Tuning a minibinder against a DUF309 protein

A phenylalanine on a target helix, flanked by acidic side chains, marks the site studied here on a DUF309 domain-containing protein from Chryseomicrobium. A 73-residue minibinder was mutated in steps, and each variant was compared with the working design, the best one so far. Every structure and outcome was predicted, and nothing was measured.

Target sequence: MHLAKRPEFREFLYNFYVTKDYFECHEVLEDLWKEIAPRDKQHLVVGFVLLSTGLYHWRRENFAGAKRSLEKAQTLFVMNQQELEKLLNFTKLVEDVELRISLIEELKAYQPMTFQFHEQELTDYVATFPQSSVVEDSIVNRHLLRDRSEVVEARLKALAKRNKH

Starting binder: MTEEEAIEFLKEIYELFTNGEMSSEEAIELAKKIFREARKEYKASGGSSDGYSKEAIDEMVDFIFELWDKIVQ

Folding the sequences together gives this model.
Amino acid sequence: MHLAKRPEFREFLYNFYVTKDYFECHEVLEDLWKEIAPRDKQHLVVGFVLLSTGLYHWRRENFAGAKRSLEKAQTLFVMNQQELEKLLNFTKLVEDVELRISLIEELKAYQPMTFQFHEQELTDYVATFPQSSVVEDSIVNRHLLRDRSEVVEARLKALAKRNKH
Amino acid sequence: MTEEEAIEFLKEIYELFTNGEMSSEEAIELAKKIFREARKEYKASGGSSDGYSKEAIDEMVDFIFELWDKIVQ
């Protein structure tokens, strides 16, 4: 599978490097996983999902959750070494994750992470990223109450399913 | 939806999922809908104490990640 050519993987990289919105990373990678390798729980994309999850937990100082997620990510990266070596510096990836697990065990502050790609197209793509960014807040009229019917409908659907024959 | 109502709704989703009455995919999609609405209100409020707390938003994300972890185990 050619991850370097996937727009979903490139969108993941933008969020991972620039916005640091690890929930969005999780969303985009999950969509990619469902398309290219549904139900393959050991796919390398799942490794990147768990890496994002781990960094999210670490930034919140959920050290236990961060450690669990990063250890699972590392296991998947090792299992997928052959494919990952085509994409990026695998040794650097493993060393960077191991370092972060050690830092988490010592309760050290969160550190973001980057990759060293072999593909020039990805190297060039990440080089276009701004050096700093802030997640842009959407300014919405605070005095307007939002219609919550969509959420209420979802709740009613969930309750109806409980009574399913 | 208030913060308390959203948390209660997430608990109901978790119960249905763990009881086998709701699929993992459906549970995640419902939890994400609740989270997206809560995050939108949190951002619109500027993080004020009158709306969703940051801690509640983070707990919703933890919940979604926990559901996802069960899918991939």

In the starting model, that phenylalanine, Phe23, was surrounded by binder Phe35 from helix 2 and Val61, Ile64 and Phe65 from helix 3. Farther along helix 3, Trp68 lay against target His26, Glu30, Trp33, Val46 and Val49. Binder Lys32, Arg36 and Arg39 paired with acidic target residues, while binder Asp58 and Asp62 paired with target Arg60.

The first step made L30I in binder helix 2, where the leucine had no lasting target contact. The modelled interface was about as good as before. Ile30 reached target Ala154 as the binder shifted, but the mutation was not kept.

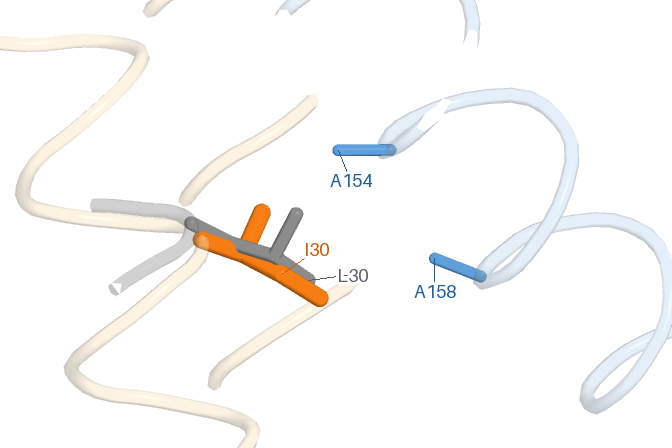
L30I near target Ala154 and Ala158, with the old side chain gray, the new one orange and target residues blue. Throughout, dashed lines are the polar contacts of just the one model drawn; the text goes by what most predictions agree on, which may be fewer bonds.

Next, E29K and L30F replaced the same leucine and its neighbour Glu29, which formed a salt bridge with target Lys34. The pair was expected to make little difference and was dropped. Neither new residue held a target contact, suggesting that this bridge was dispensable.

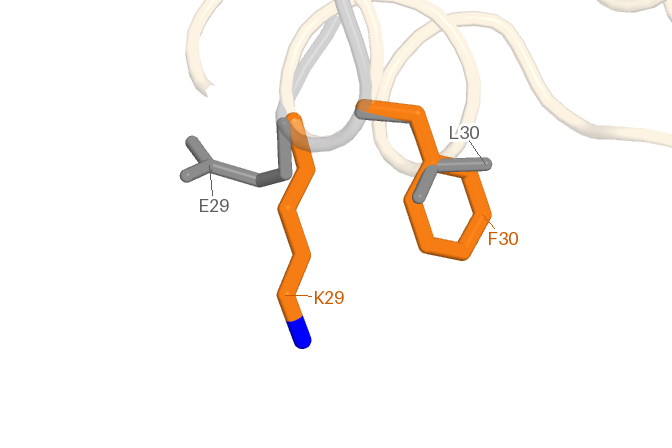
E29K and L30F, with the old binder laid onto the new pose and no target residue close enough to draw.

E29D was then combined with F65D, replacing the helix 3 ring that rested against target Phe23, His26, Thr53 and Tyr56. The modelled interface deteriorated, and the binder could not be placed reliably. Burying a carboxylate among aromatic residues was the likely cost, although the two mutations were not separated.

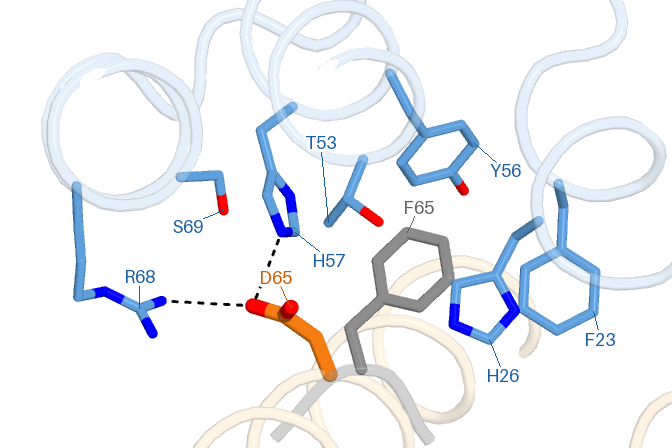
F65D amid target Phe23, His26, Thr53, Tyr56 and His57.

D69W changed a helix 3 aspartate that only grazed target Leu50 and Lys72. This mutation was expected to help. In a shifted pose, Trp69 packed against both residues, probably because its broad indole could cover the leucine and the hydrocarbon stem of the lysine as a short, charged side chain could not. D69W entered the working design.

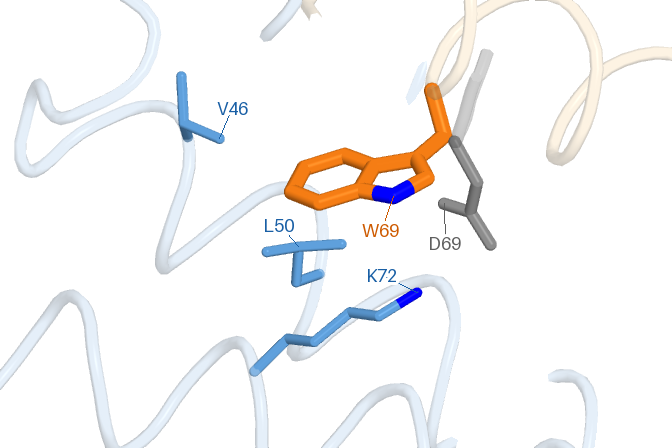
D69W beside target Val46, Leu50 and Lys72.

Near the end of helix 3, V72I enlarged a valine that by now touched target Trp33 and Lys41. The modelled interface improved, and the mutation was kept. The binder moved and Ile72 met target Leu50, while salt bridges from binder Arg39 to target Asp21 and from binder Glu41 to target Arg148 were lost. The added nonpolar bulk may have outweighed those losses.

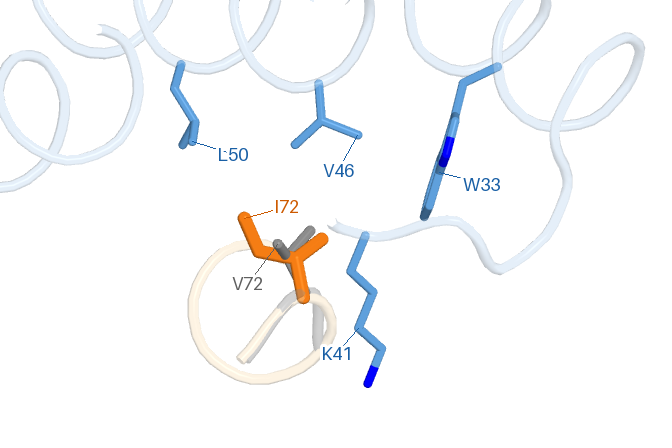
V72I with target Trp33, Lys41, Val46 and Leu50, the old binder laid onto the new pose.

F65N and I71V came together. Binder Phe65 occupied its aromatic patch, now including target His57, and binder Ile71 made a backbone hydrogen bond to target Lys41. The pair was expected to hurt badly. No dependable pose emerged, plausibly because a small polar amide could not replace the ring, though I71V may have contributed.

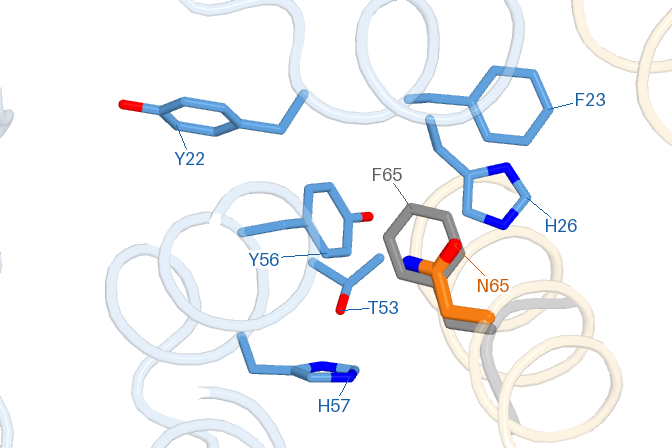
F65N laid onto the earlier pose, near target Phe23, His26, Thr53, Tyr56 and His57.

Another step paired F65T with D58V, removing both the ring and a helix 3 aspartate that hydrogen-bonded to target Tyr56 and formed a salt bridge with target Arg60. The modelled interface deteriorated sharply, leaving the binder's position uncertain. Lost aromatic packing, lost charge pairing or both could have been responsible.

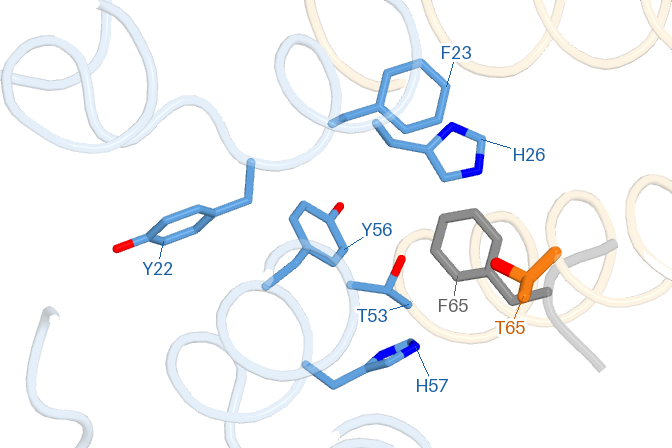
F65T among target Phe23, His26, Thr53, Tyr56 and His57.

K54E reversed the charge of a helix 3 lysine with no stable target partner. The prediction hardly changed, and Lys54 stayed. Glu54 found no partner either, and contacts gained and lost elsewhere as the binder shifted apparently balanced out.

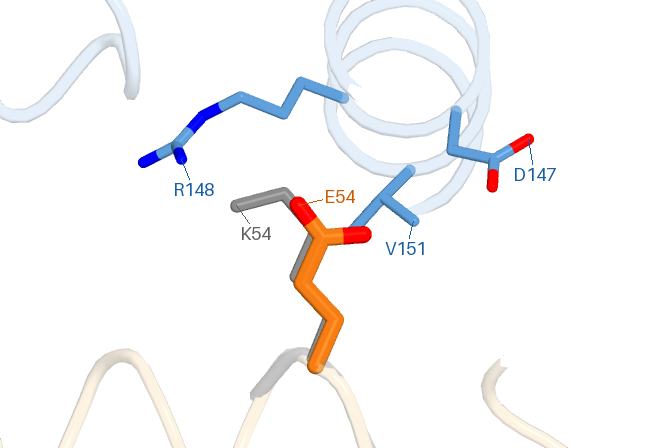
K54E with target Asp147, Arg148 and Val151, the old binder laid onto the new pose.

M1E and F9Y altered the binder's first residue and a helix 1 position, neither in regular contact with the target. They were expected neither to help nor to hurt and were set aside. Both new side chains remained outside the interface.

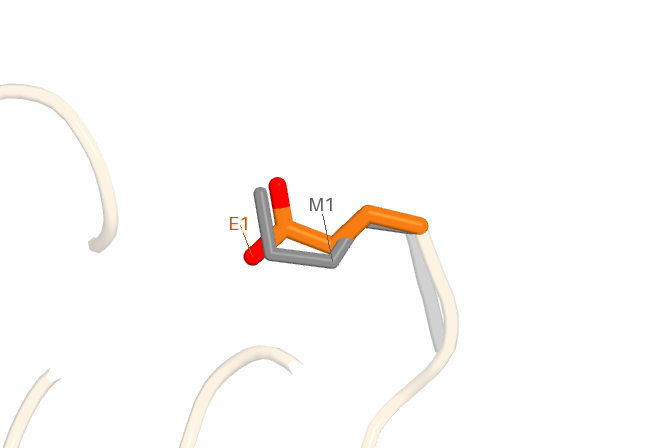
M1E, with the old binder laid onto the new pose and no target residue near enough to draw.

In helix 3, F63L replaced a phenylalanine without a steady target contact, while E66D shortened a glutamate paired with target Arg68. The modelled interface improved, and both were carried forward. Neither new residue engaged the target, so direct contacts did not explain the gain. The binder may simply have settled better, since its Arg39 regained target Asp21 and its Ile72 reached target Trp33. Binder Lys32 also moved away from the like charge of target Lys34, although both binder tryptophans gave up some packing.

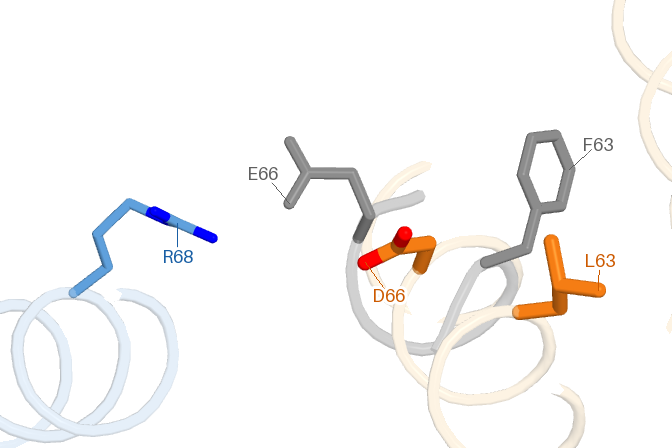
E66D and F63L, shown with target Arg68.

I28E and F65Y followed, changing a helix 2 isoleucine that brushed target Glu30 and adding a hydroxyl to the ring beside target Phe23. Together they were expected to hurt. Tyr65 retained the ring's contacts and added target His57, while Glu28 paired with target Lys34 but lay near the like charge of target Glu30. Either mutation could have carried the cost.

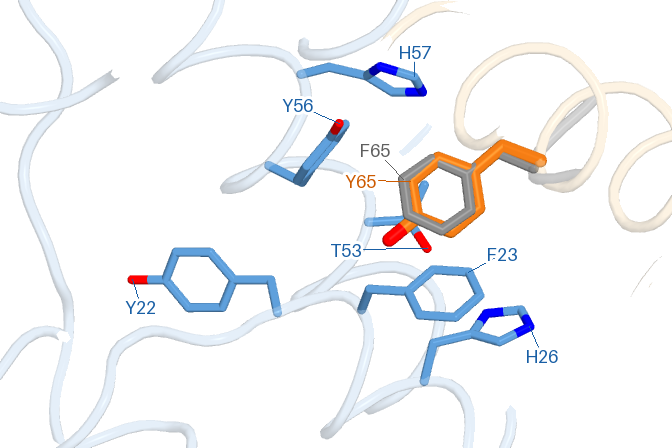
F65Y with target Phe23, His26, Thr53, Tyr56 and His57, the old binder laid onto the new pose.

F65Y was then made alone, in the ring packed against target Phe23, His26, Thr53 and Tyr56. A large deterioration of the modelled interface followed. Tyr65 again kept those partners and added target His57, but binder Trp68 lost target Val46. The hydroxyl may have crowded the site or been buried without a good hydrogen bond, though the contacts did not explain so large a penalty.

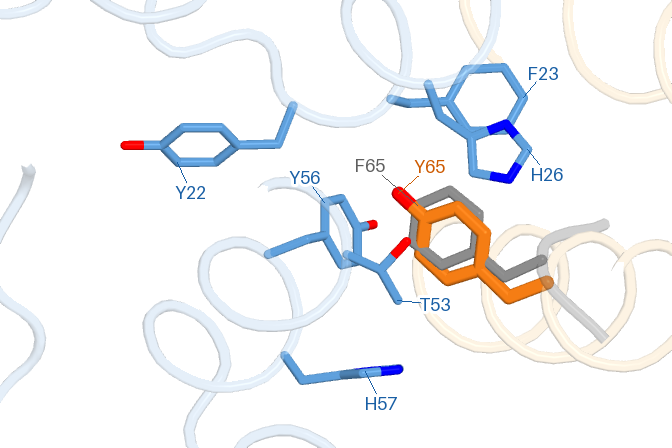
F65Y against target Phe23, His26, Thr53, Tyr56 and His57.

K54E was tried again in the updated working design, where Lys54 lightly touched target Arg60. This time it was expected to hurt. The pose shifted and Glu54 made no lasting contact, despite the attraction an arginine might have offered. The cause was unclear, but the same mutation had fared differently in two backgrounds.

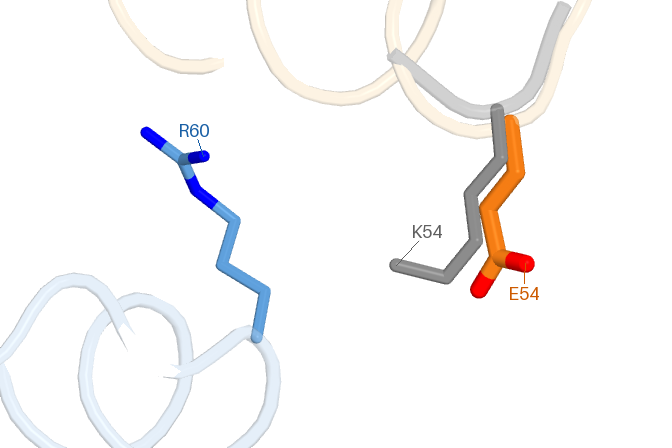
K54E near target Arg60.

L30I, at a position still clear of the target, returned alongside D58S, which removed the carboxylate facing target Tyr56 and Arg60. The modelled interface deteriorated greatly. Ile30 again touched target Ala154. Ser58 hydrogen-bonded to target Arg60 but lacked the salt bridge and the bond to Tyr56. D58S was the likelier cause, since L30I had been neutral, albeit in the starting design.

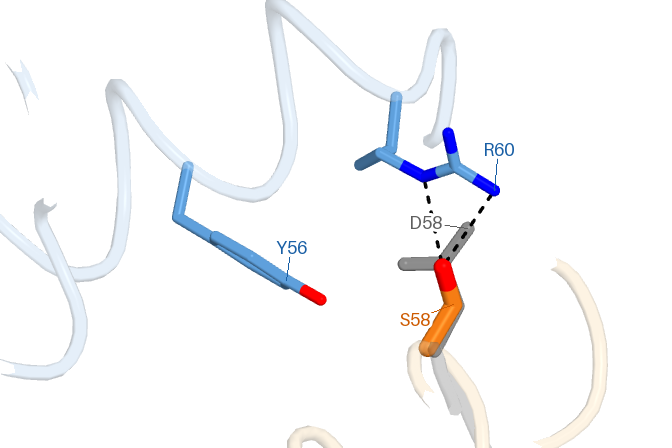
D58S beside target Tyr56 and Arg60.

Late in helix 3, I71L replaced an isoleucine that no longer had a consistent target contact. The swap was expected to hurt. Leu71 made a backbone hydrogen bond to target Lys41, and the shifted binder gained contacts elsewhere, but its Ile72 left target Trp33 for Leu50. The different branching may have seated the helix end less well.

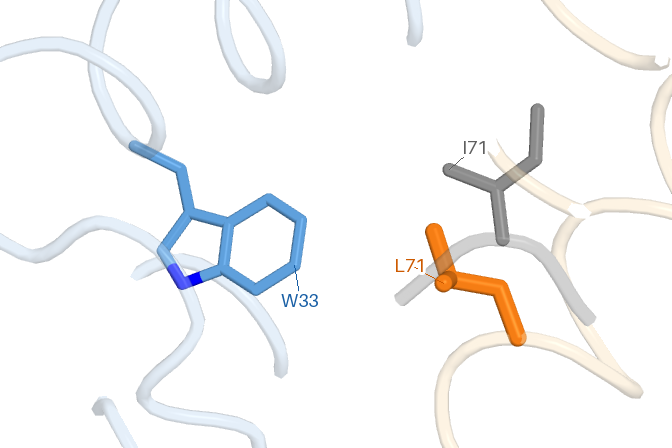
I71L near target Trp33.

F65Y was next joined by W68F, which shrank the indole lying on target His26, Glu30, Val46 and Val49. With both aromatic positions changed, the modelled interface deteriorated. Phe68 kept those neighbours and added target Trp33 and Leu50, while Tyr65 again added target His57. The penalty was milder than for F65Y alone, so the effects apparently did not simply add.

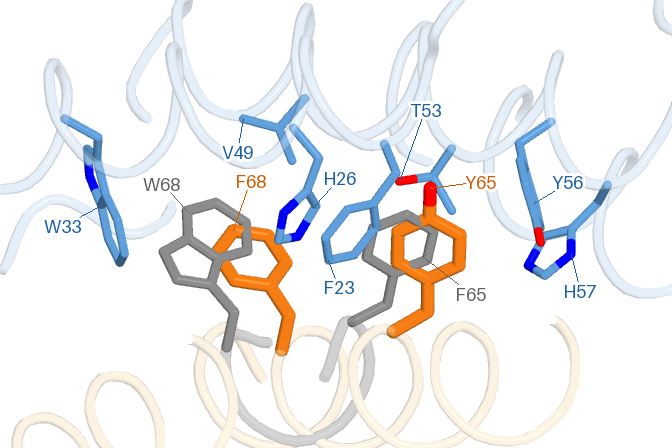
W68F and F65Y among target Phe23, His26, Trp33, Val49, Thr53, Tyr56 and His57.

W68F was also made by itself, replacing the same indole while leaving binder Phe65 intact. It too was expected to hurt. Phe68 again added target Trp33 and Leu50, but touching more residues need not mean fitting better, and the larger tryptophan probably filled this surface more completely.

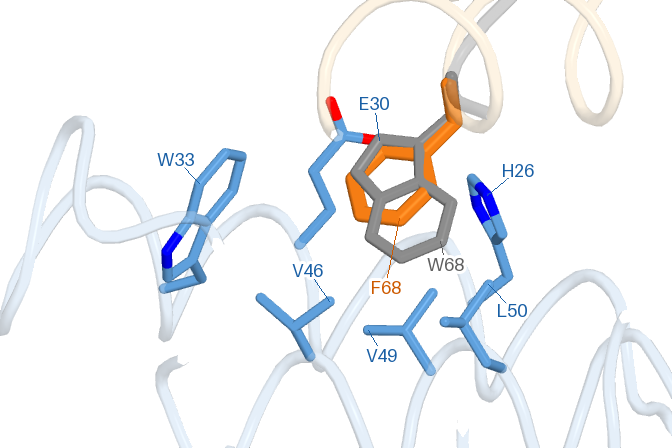
W68F with target His26, Glu30, Trp33, Val46, Val49 and Leu50, the old binder laid onto the new pose.

D58H and E59V replaced adjacent helix 3 acids, the first engaging target Tyr56 and Arg60 and the second without a regular partner. The modelled interface deteriorated. His58 kept the hydrogen bond to Tyr56 and the packing against Arg60 but not the salt bridge, and Val59 stayed off the target. This again pointed to the charge at position 58, without isolating it.

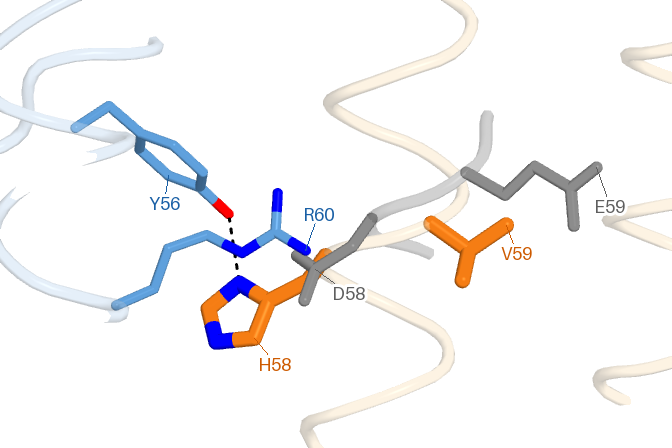
D58H and E59V beside target Tyr56 and Arg60.

I28E was tested alone, at the isoleucine that skimmed target Glu30. The modelled interface held about level, and the mutation was not adopted. Attraction between Glu28 and target Lys34 may have been cancelled by repulsion from Glu30. The result also implicated F65Y in their earlier pairing.

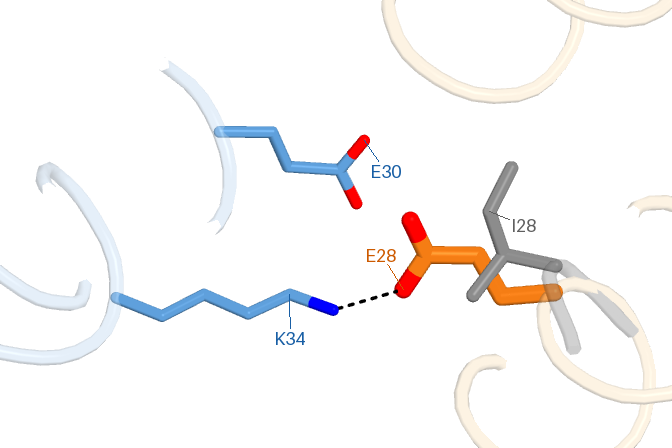
I28E with target Glu30 and Lys34.

The best design overall carried F63L, E66D, D69W and V72I. Its interface was confidently modelled and greatly improved over the start.

Final binder: MTEEEAIEFLKEIYELFTNGEMSSEEAIELAKKIFREARKEYKASGGSSDGYSKEAIDEMVDLIFDLWWKIIQ

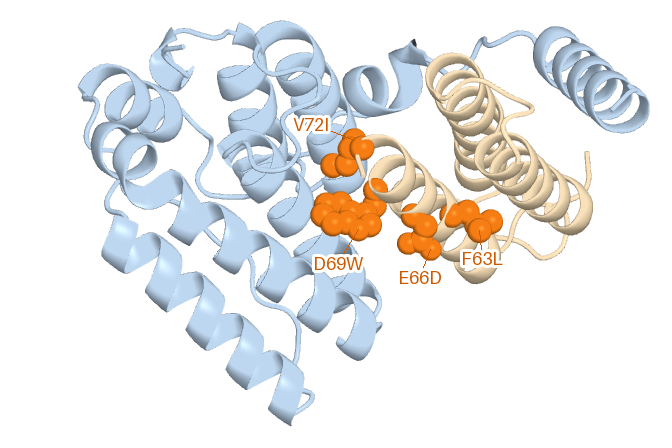
The final complex, with the target pale blue, the binder pale orange and side chains that differ from the start as orange spheres.

The predictions favored a binder whose helix 3 presented a closely fitted nonpolar face. That meant phenylalanine at 65 against target Phe23, His26, Thr53 and Tyr56, with binder Phe35, Val61 and Ile64 also gathered around target Phe23. It also meant tryptophan at 68 over target Val46 and Val49, tryptophan at 69 over target Leu50 and Lys72, and isoleucine at 72 against target Trp33 and Lys41. Binder Leu63 and Asp66 were favored as a pair, probably indirectly.

Complementary charges bordered this core. Binder Asp58 and Asp62 faced target Arg60, and binder Lys32, Arg36 and Arg39 faced target Glu30, Glu27 and Asp21, although of these binder residues only Asp58 was varied. The predictions disfavored every variant that replaced Phe65, even with tyrosine, and every variant lacking the acid at 58. They also argued against phenylalanine at 68, leucine at 71 and, in the final background, glutamate at 54.